# Side-chain swaps in a minibinder against FlgN

The target was the FlgN protein from Synergistales.

Target sequence: MKSSENLALELASVIEEMASRLEGIAGLLKKERRLIGGGDYLALQNAIKELERSASDFLSLEGNRDRLAREISALLHCEPKISALASCTDEAEAAALLEAAKKLQSSMAVLKSELDITSRLLDESKRYGEMILSQLSSLAGGGTFSIQG

Starting binder sequence: NMPKKFLKVIKQQKKELNVFIIAKILIKFLESEESEDEAEKKALKEVRGQENMDEENVEFVKEIIKGFKSMSPEQRKKAVELLKQV

All structures and binding outcomes described here were computed, not measured.

## 1. I21->V and Q85->K

In the starting binder, I21 rested against target Y41, and Q85 grazed target I132. With I21->V and Q85->K, predicted affinity was about level, so the start remained the current lead. The shorter valine lost touch with Y41, while the lysine lay against target Y128 and I132. The changes may have offset each other, or both may have mattered little.

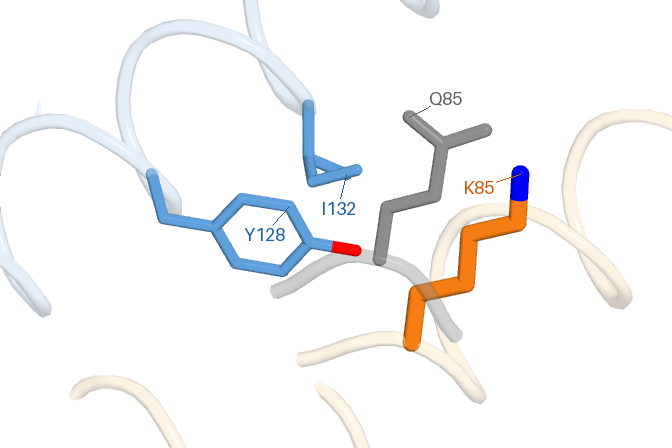
Binder swap Q85->K beside target Y128 and I132, with the old side chain gray, the new one orange and target residues blue. The close-ups each come from a single predicted structure, whose polar contacts are dashed; the text follows the consensus of the predictions, so the two can differ.

## 2. I22->Y

Binder I22 had no lasting contact with the target. Introducing I22->Y left modelled binding steady, and the swap was not kept. The tyrosine reached target Q148, but a contact so near the end of the chain probably offered little stability.

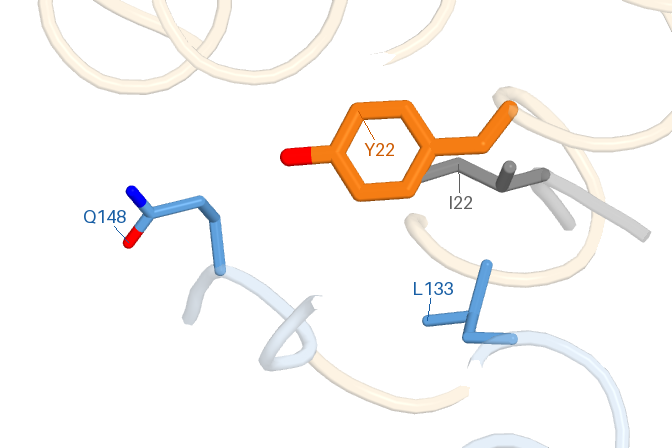
Binder swap I22->Y with target L133 and Q148.

## 3. E16->H and G67->L

Binder E16 lay against target L122 and K126 and hydrogen-bonded to the backbone of D123, close to that residue's negative charge. Binder G67 only brushed target A140. Carrying E16->H and G67->L, the modelled complex appeared more stable, and this design became the current lead.

The histidine met target I36 and L122 and hydrogen-bonded to S125, while the leucine covered target L136, A140 and F145. Relief of charge repulsion and added nonpolar burial were both plausible causes, and the pairing did not separate them.

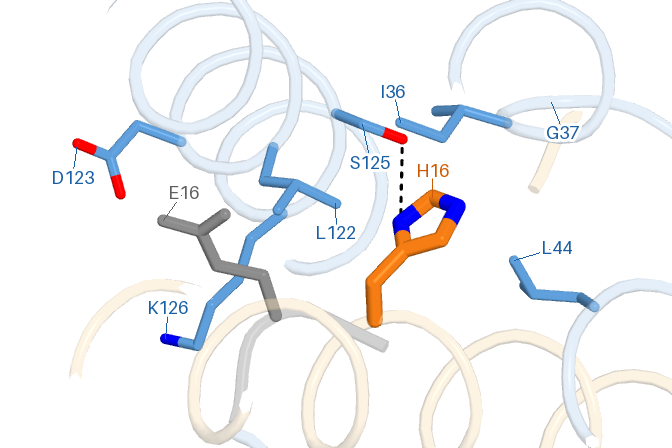
Binder swap E16->H among target I36, L122, D123, S125 and K126.

## 4. L67->Q

L67->Q put a polar amide in place of the binder leucine touching target L136, A140 and F145. The variant was computed to bind about as favorably as the current lead, which kept its leucine. Of those partners, glutamine retained only F145. The leucine's broader packing therefore seemed dispensable, hinting that position 16 had mattered more in design 3.

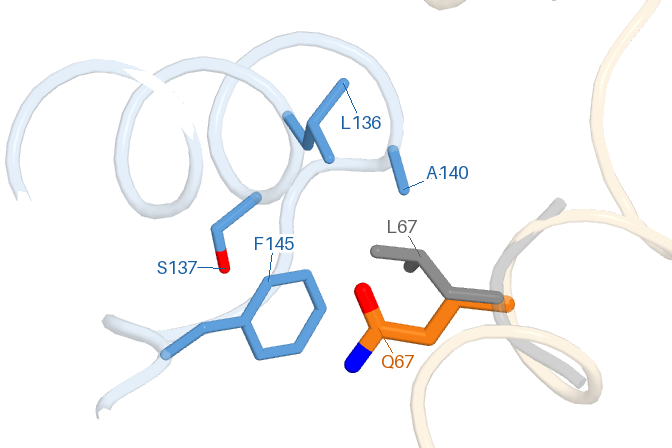
Binder swap L67->Q near target L136, A140 and F145.

## 5. N1->G and F20->K

Binder N1 made no persistent target contact, and F20 leaned on target Y41. With N1->G and F20->K, predicted affinity rose sharply, and both swaps entered the current lead.

The glycine backbone hydrogen-bonded to target E62. The lysine still touched Y41 and added hydrogen bonds to the target backbone at I36 and G38, where a helix gave way to a loop. Binder M2 and P3 also repacked. Exposed carbonyls at a helix end generally suit an amine better than a phenyl ring, but the gain could have come from either swap.

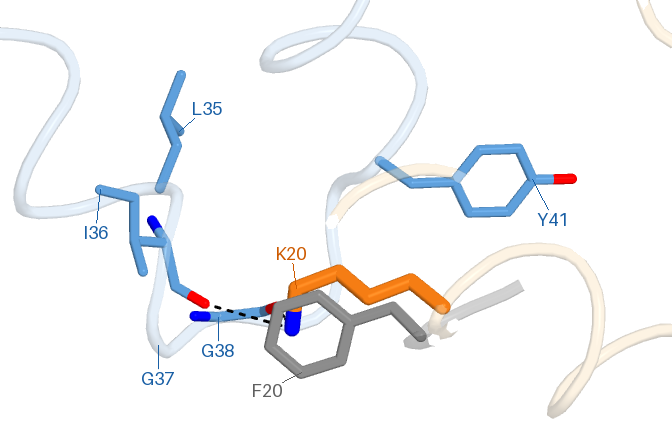
Binder swap F20->K beside target I36, G38 and Y41.

## 6. K5->Q and F6->I

Binder K5 touched target L115 and formed a salt bridge with D116, while binder F6 sat among target I25, L51, A55 and L115. When K5->Q and F6->I were introduced, predicted binding was essentially unchanged, and neither was adopted.

The glutamine only skimmed the target, and the isoleucine shifted to target L111. Binder M2 and P3 found new nonpolar partners, perhaps compensating. The bond from binder G1 to target E62 also vanished, suggesting that it was not essential.

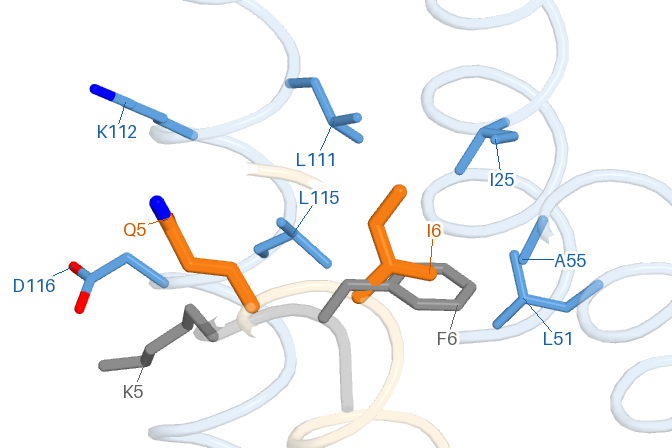
Binder swaps F6->I and K5->Q with target I25, L51, A55, L111, L115 and D116.

## 7. E36->P and Q85->L

Binder E36 had no regular target partner, and Q85 hydrogen-bonded to target Y128. The E36->P, Q85->L variant roughly matched the current lead in predicted affinity and was set aside. The proline likewise stayed off the target, while the leucine lay against Y128 and I132. Nonpolar contact appeared able to stand in for the hydrogen bond.

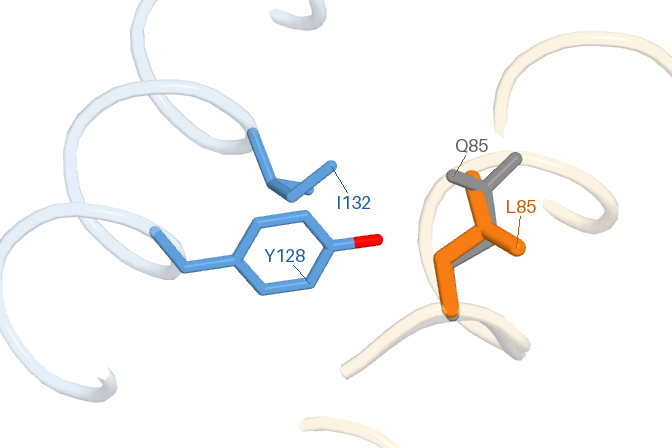
Binder swap Q85->L beside target Y128 and I132.

## 8. V9->G and Q85->M

Binder V9, in the first helix, nestled against target L115, T118 and S119, and binder Q85 bonded to target Y128. Introducing V9->G and Q85->M gave far looser modelled binding, so the current lead stood.

The glycine held none of the valine's contacts, whereas the methionine met target Y128 and I132, as lysine and leucine had without evident harm. Position 9 was thus the likelier cause: glycine would leave a gap in the interface, and it also tends to destabilize helices.

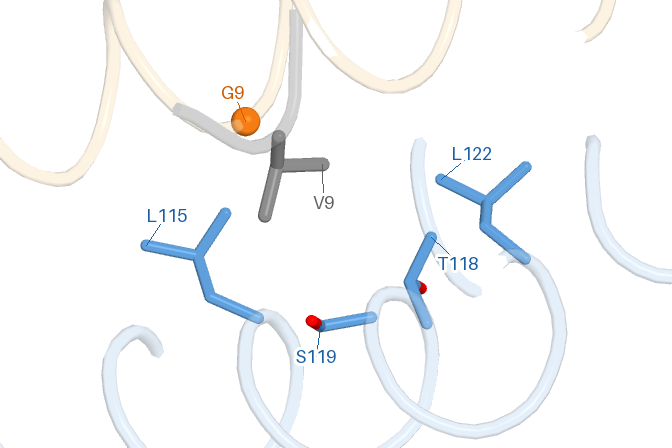
Binder swap V9->G facing target L115, T118 and S119.

## 9. K14->E and F60->N

Binder K14 lay along target I48 and formed a salt bridge with E52. F60, in the binder's third helix, touched target L133, F145 and I147. With K14->E and F60->N, the complex was predicted to be less stable, and both were dropped.

The glutamate placed a negative charge beside E52, and the asparagine gave up the nonpolar cluster for glancing contact with target S146 and Q148. Repulsion, lost burial or both could have explained the decline.

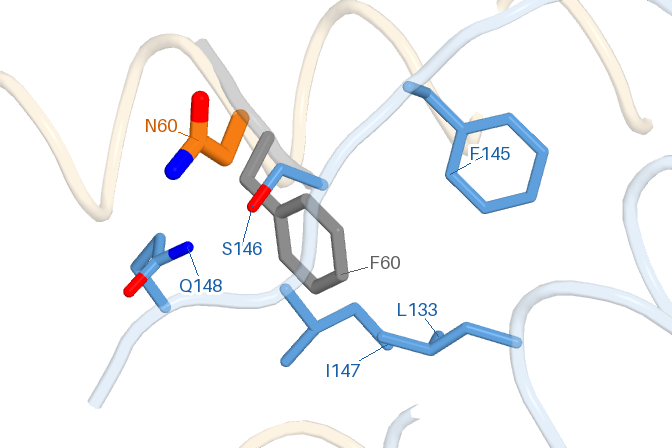
Binder swap F60->N with target L133, F145, S146, I147 and Q148.

## 10. L17->K and I21->K

Binder L17 fitted among target Y41, L44, Q45 and I48, and binder I21 also touched Y41. In the model, the L17->K, I21->K variant bound less favorably than the current lead and was discarded.

The lysines kept the same neighbors, although binder K20 and K24 slipped off Y41. A likely penalty was the removal of water from charged groups on a largely nonpolar patch. Reaching the same residues did not make the chemistry equivalent.

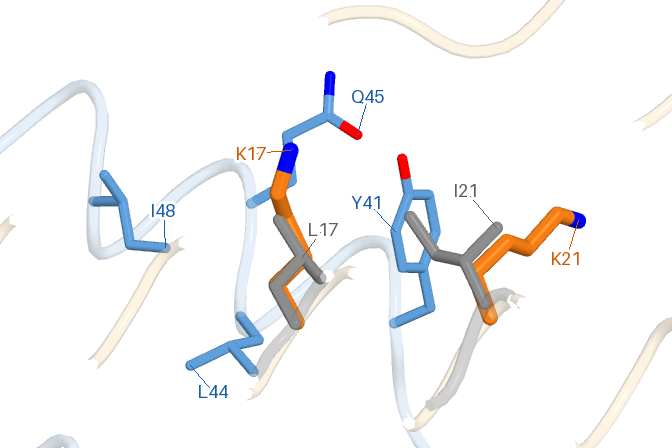
Binder swaps L17->K and I21->K against target Y41, L44, Q45 and I48.

## 11. I64->L and Q85->K

Binder I64 touched target F145, and binder Q85 hydrogen-bonded to target Y128. Predicted affinity was flat with I64->L and Q85->K, leaving the current lead in place. The leucine preserved the F145 contact, as might be expected of a similar side chain. The lysine traded the hydrogen bond for contact with target I132, again suggesting a permissive position.

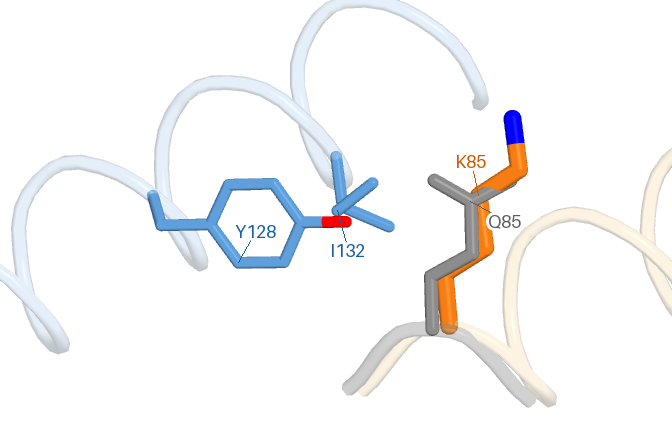
Binder swap Q85->K near target Y128 and I132.

## 12. K20->N and E51->K

Binder K20 touched target Y41 and bonded to the backbone of I36 and G38. E51, in a binder loop, formed a salt bridge with target K49. Adding K20->N and E51->K left computed binding much as it was, and neither was retained.

The asparagine merely grazed Y41, and the new lysine had no stable partner. Apparently neither the backbone bonds nor the salt bridge was required. If position 20 had contributed in design 5, replacing phenylalanine with something polar may have mattered more than lysine itself.

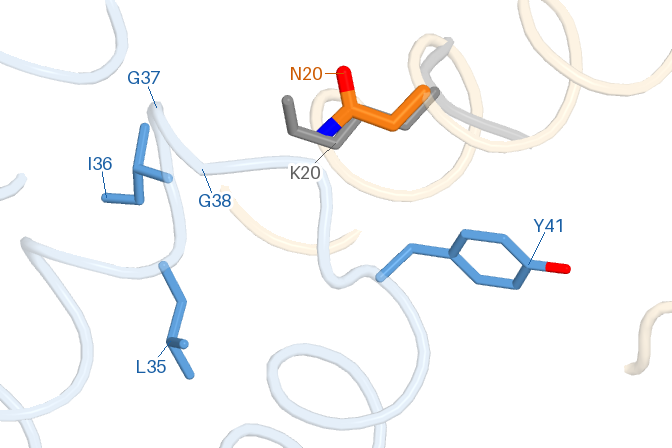
Binder swap K20->N beside target I36, G38 and Y41.

## 13. F60->L and K78->F

Binder F60 contacted target L133, F145 and I147, while K78, in the binder's fourth helix, rested on target L139. F60->L with K78->F brought a loss of predicted affinity, and the current lead was unchanged.

The leucine reached only F145, and the new phenylalanine stayed on L139. Together with design 9, this suggested that position 60 benefited from a large aromatic ring, although neither design changed it alone.

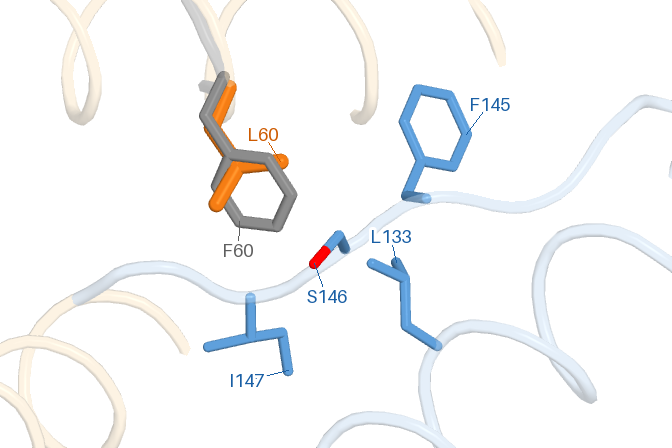
Binder swap F60->L among target L133, F145 and I147.

## 14. K14->Y and K24->S

Binder K14 touched target I48 and paired with the charge of E52, and binder K24 lay against target Y41. On introducing K14->Y and K24->S, modelled binding held steady, and the swaps were not carried forward.

The tyrosine spanned I48 and E52, hydrogen-bonding to the latter, and the serine still reached Y41. Position 14 seemed not to need a positive charge, provided it could pack and donate a hydrogen bond.

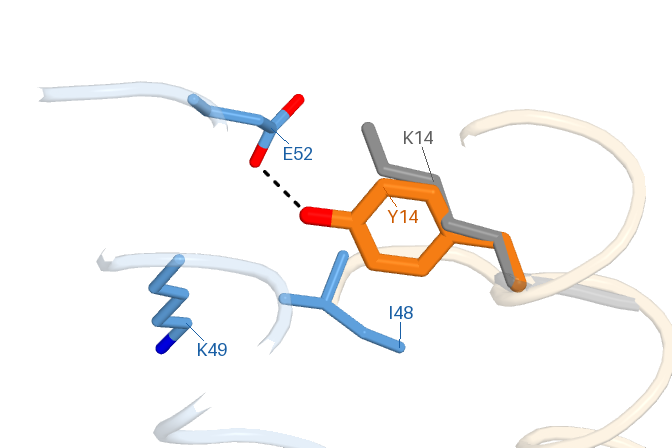
Binder swap K14->Y with target I48, K49 and E52.

## 15. Q12->Y and K78->Y

Binder Q12 hydrogen-bonded to target S119 and D123 and touched L122, while binder K78 met target L139. Carrying Q12->Y and K78->Y, the modelled complex appeared far less stable, so the current lead was retained.

Binder Y12 kept a bond to D123 and extended to target K126 but lost S119, and the binder's N-terminus rearranged. Binder Y78 remained on L139. The bulky ring may have fitted poorly where glutamine had bridged polar groups. However, both designs with an aromatic residue at 78 had declined, so that swap could have shared the blame.

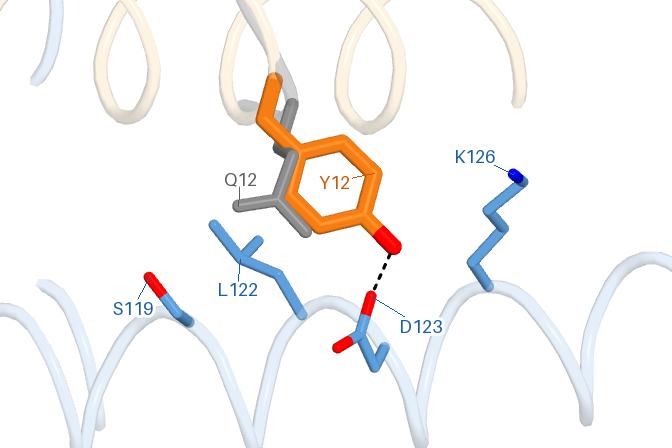
Binder swap Q12->Y facing target S119, L122, D123 and K126.

## 16. V19->F

V19, in the binder's first helix, made no sustained target contact. The V19->F variant was computed to bind more favorably and became the current lead.

The ring reached target G129 and L133, and binder L82 gained contact with target I132 and L139. Because glycine leaves room on a helix surface, the phenylalanine probably filled space that valine could not reach. Made alone, this swap could be credited with the gain.

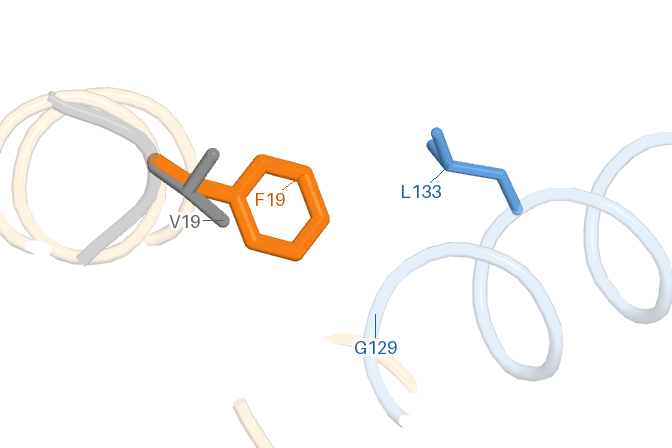
Binder swap V19->F against target G129 and L133.

## The best design and what the predictions favored

Design 16 was the best overall, with predicted binding far better than that of the start. It carried N1->G, E16->H, V19->F, F20->K and G67->L.

Final binder sequence: GMPKKFLKVIKQQKKHLNFKIIAKILIKFLESEESEDEAEKKALKEVRGQENMDEENVEFVKEIIKLFKSMSPEQRKKAVELLKQV

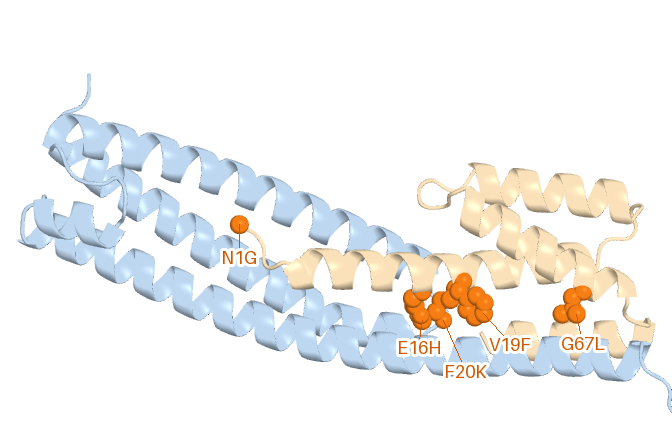
The final complex, with the target pale blue, the binder pale orange and side chains that differ from the start as orange spheres.

The binder's first helix carried most of the interface. There the predictions favored nonpolar side chains at 9, against target L115 and T118, and at 17, against target Y41, L44 and I48, along with an aromatic ring at 19 over target G129 and L133. They favored polar residues in between: glutamine at 12, a hydrogen-bond donor at 14 facing target E52, histidine over glutamate at 16, and lysine or asparagine at 20. Elsewhere, the best-ranked binders had glycine at 1, phenylalanine at 60 beside target L133, and lysine at 78. Binder positions 51, 67 and 85 accepted quite different chemistry.

The predictions argued against glycine at 9, acidic side chains near target E52 or D123, lysines at both 17 and 21, tyrosine at 12, smaller residues at 60 and aromatic rings at 78. Each of these cautions was inferred from paired swaps, so none was as firmly supported as the preference for phenylalanine at 19.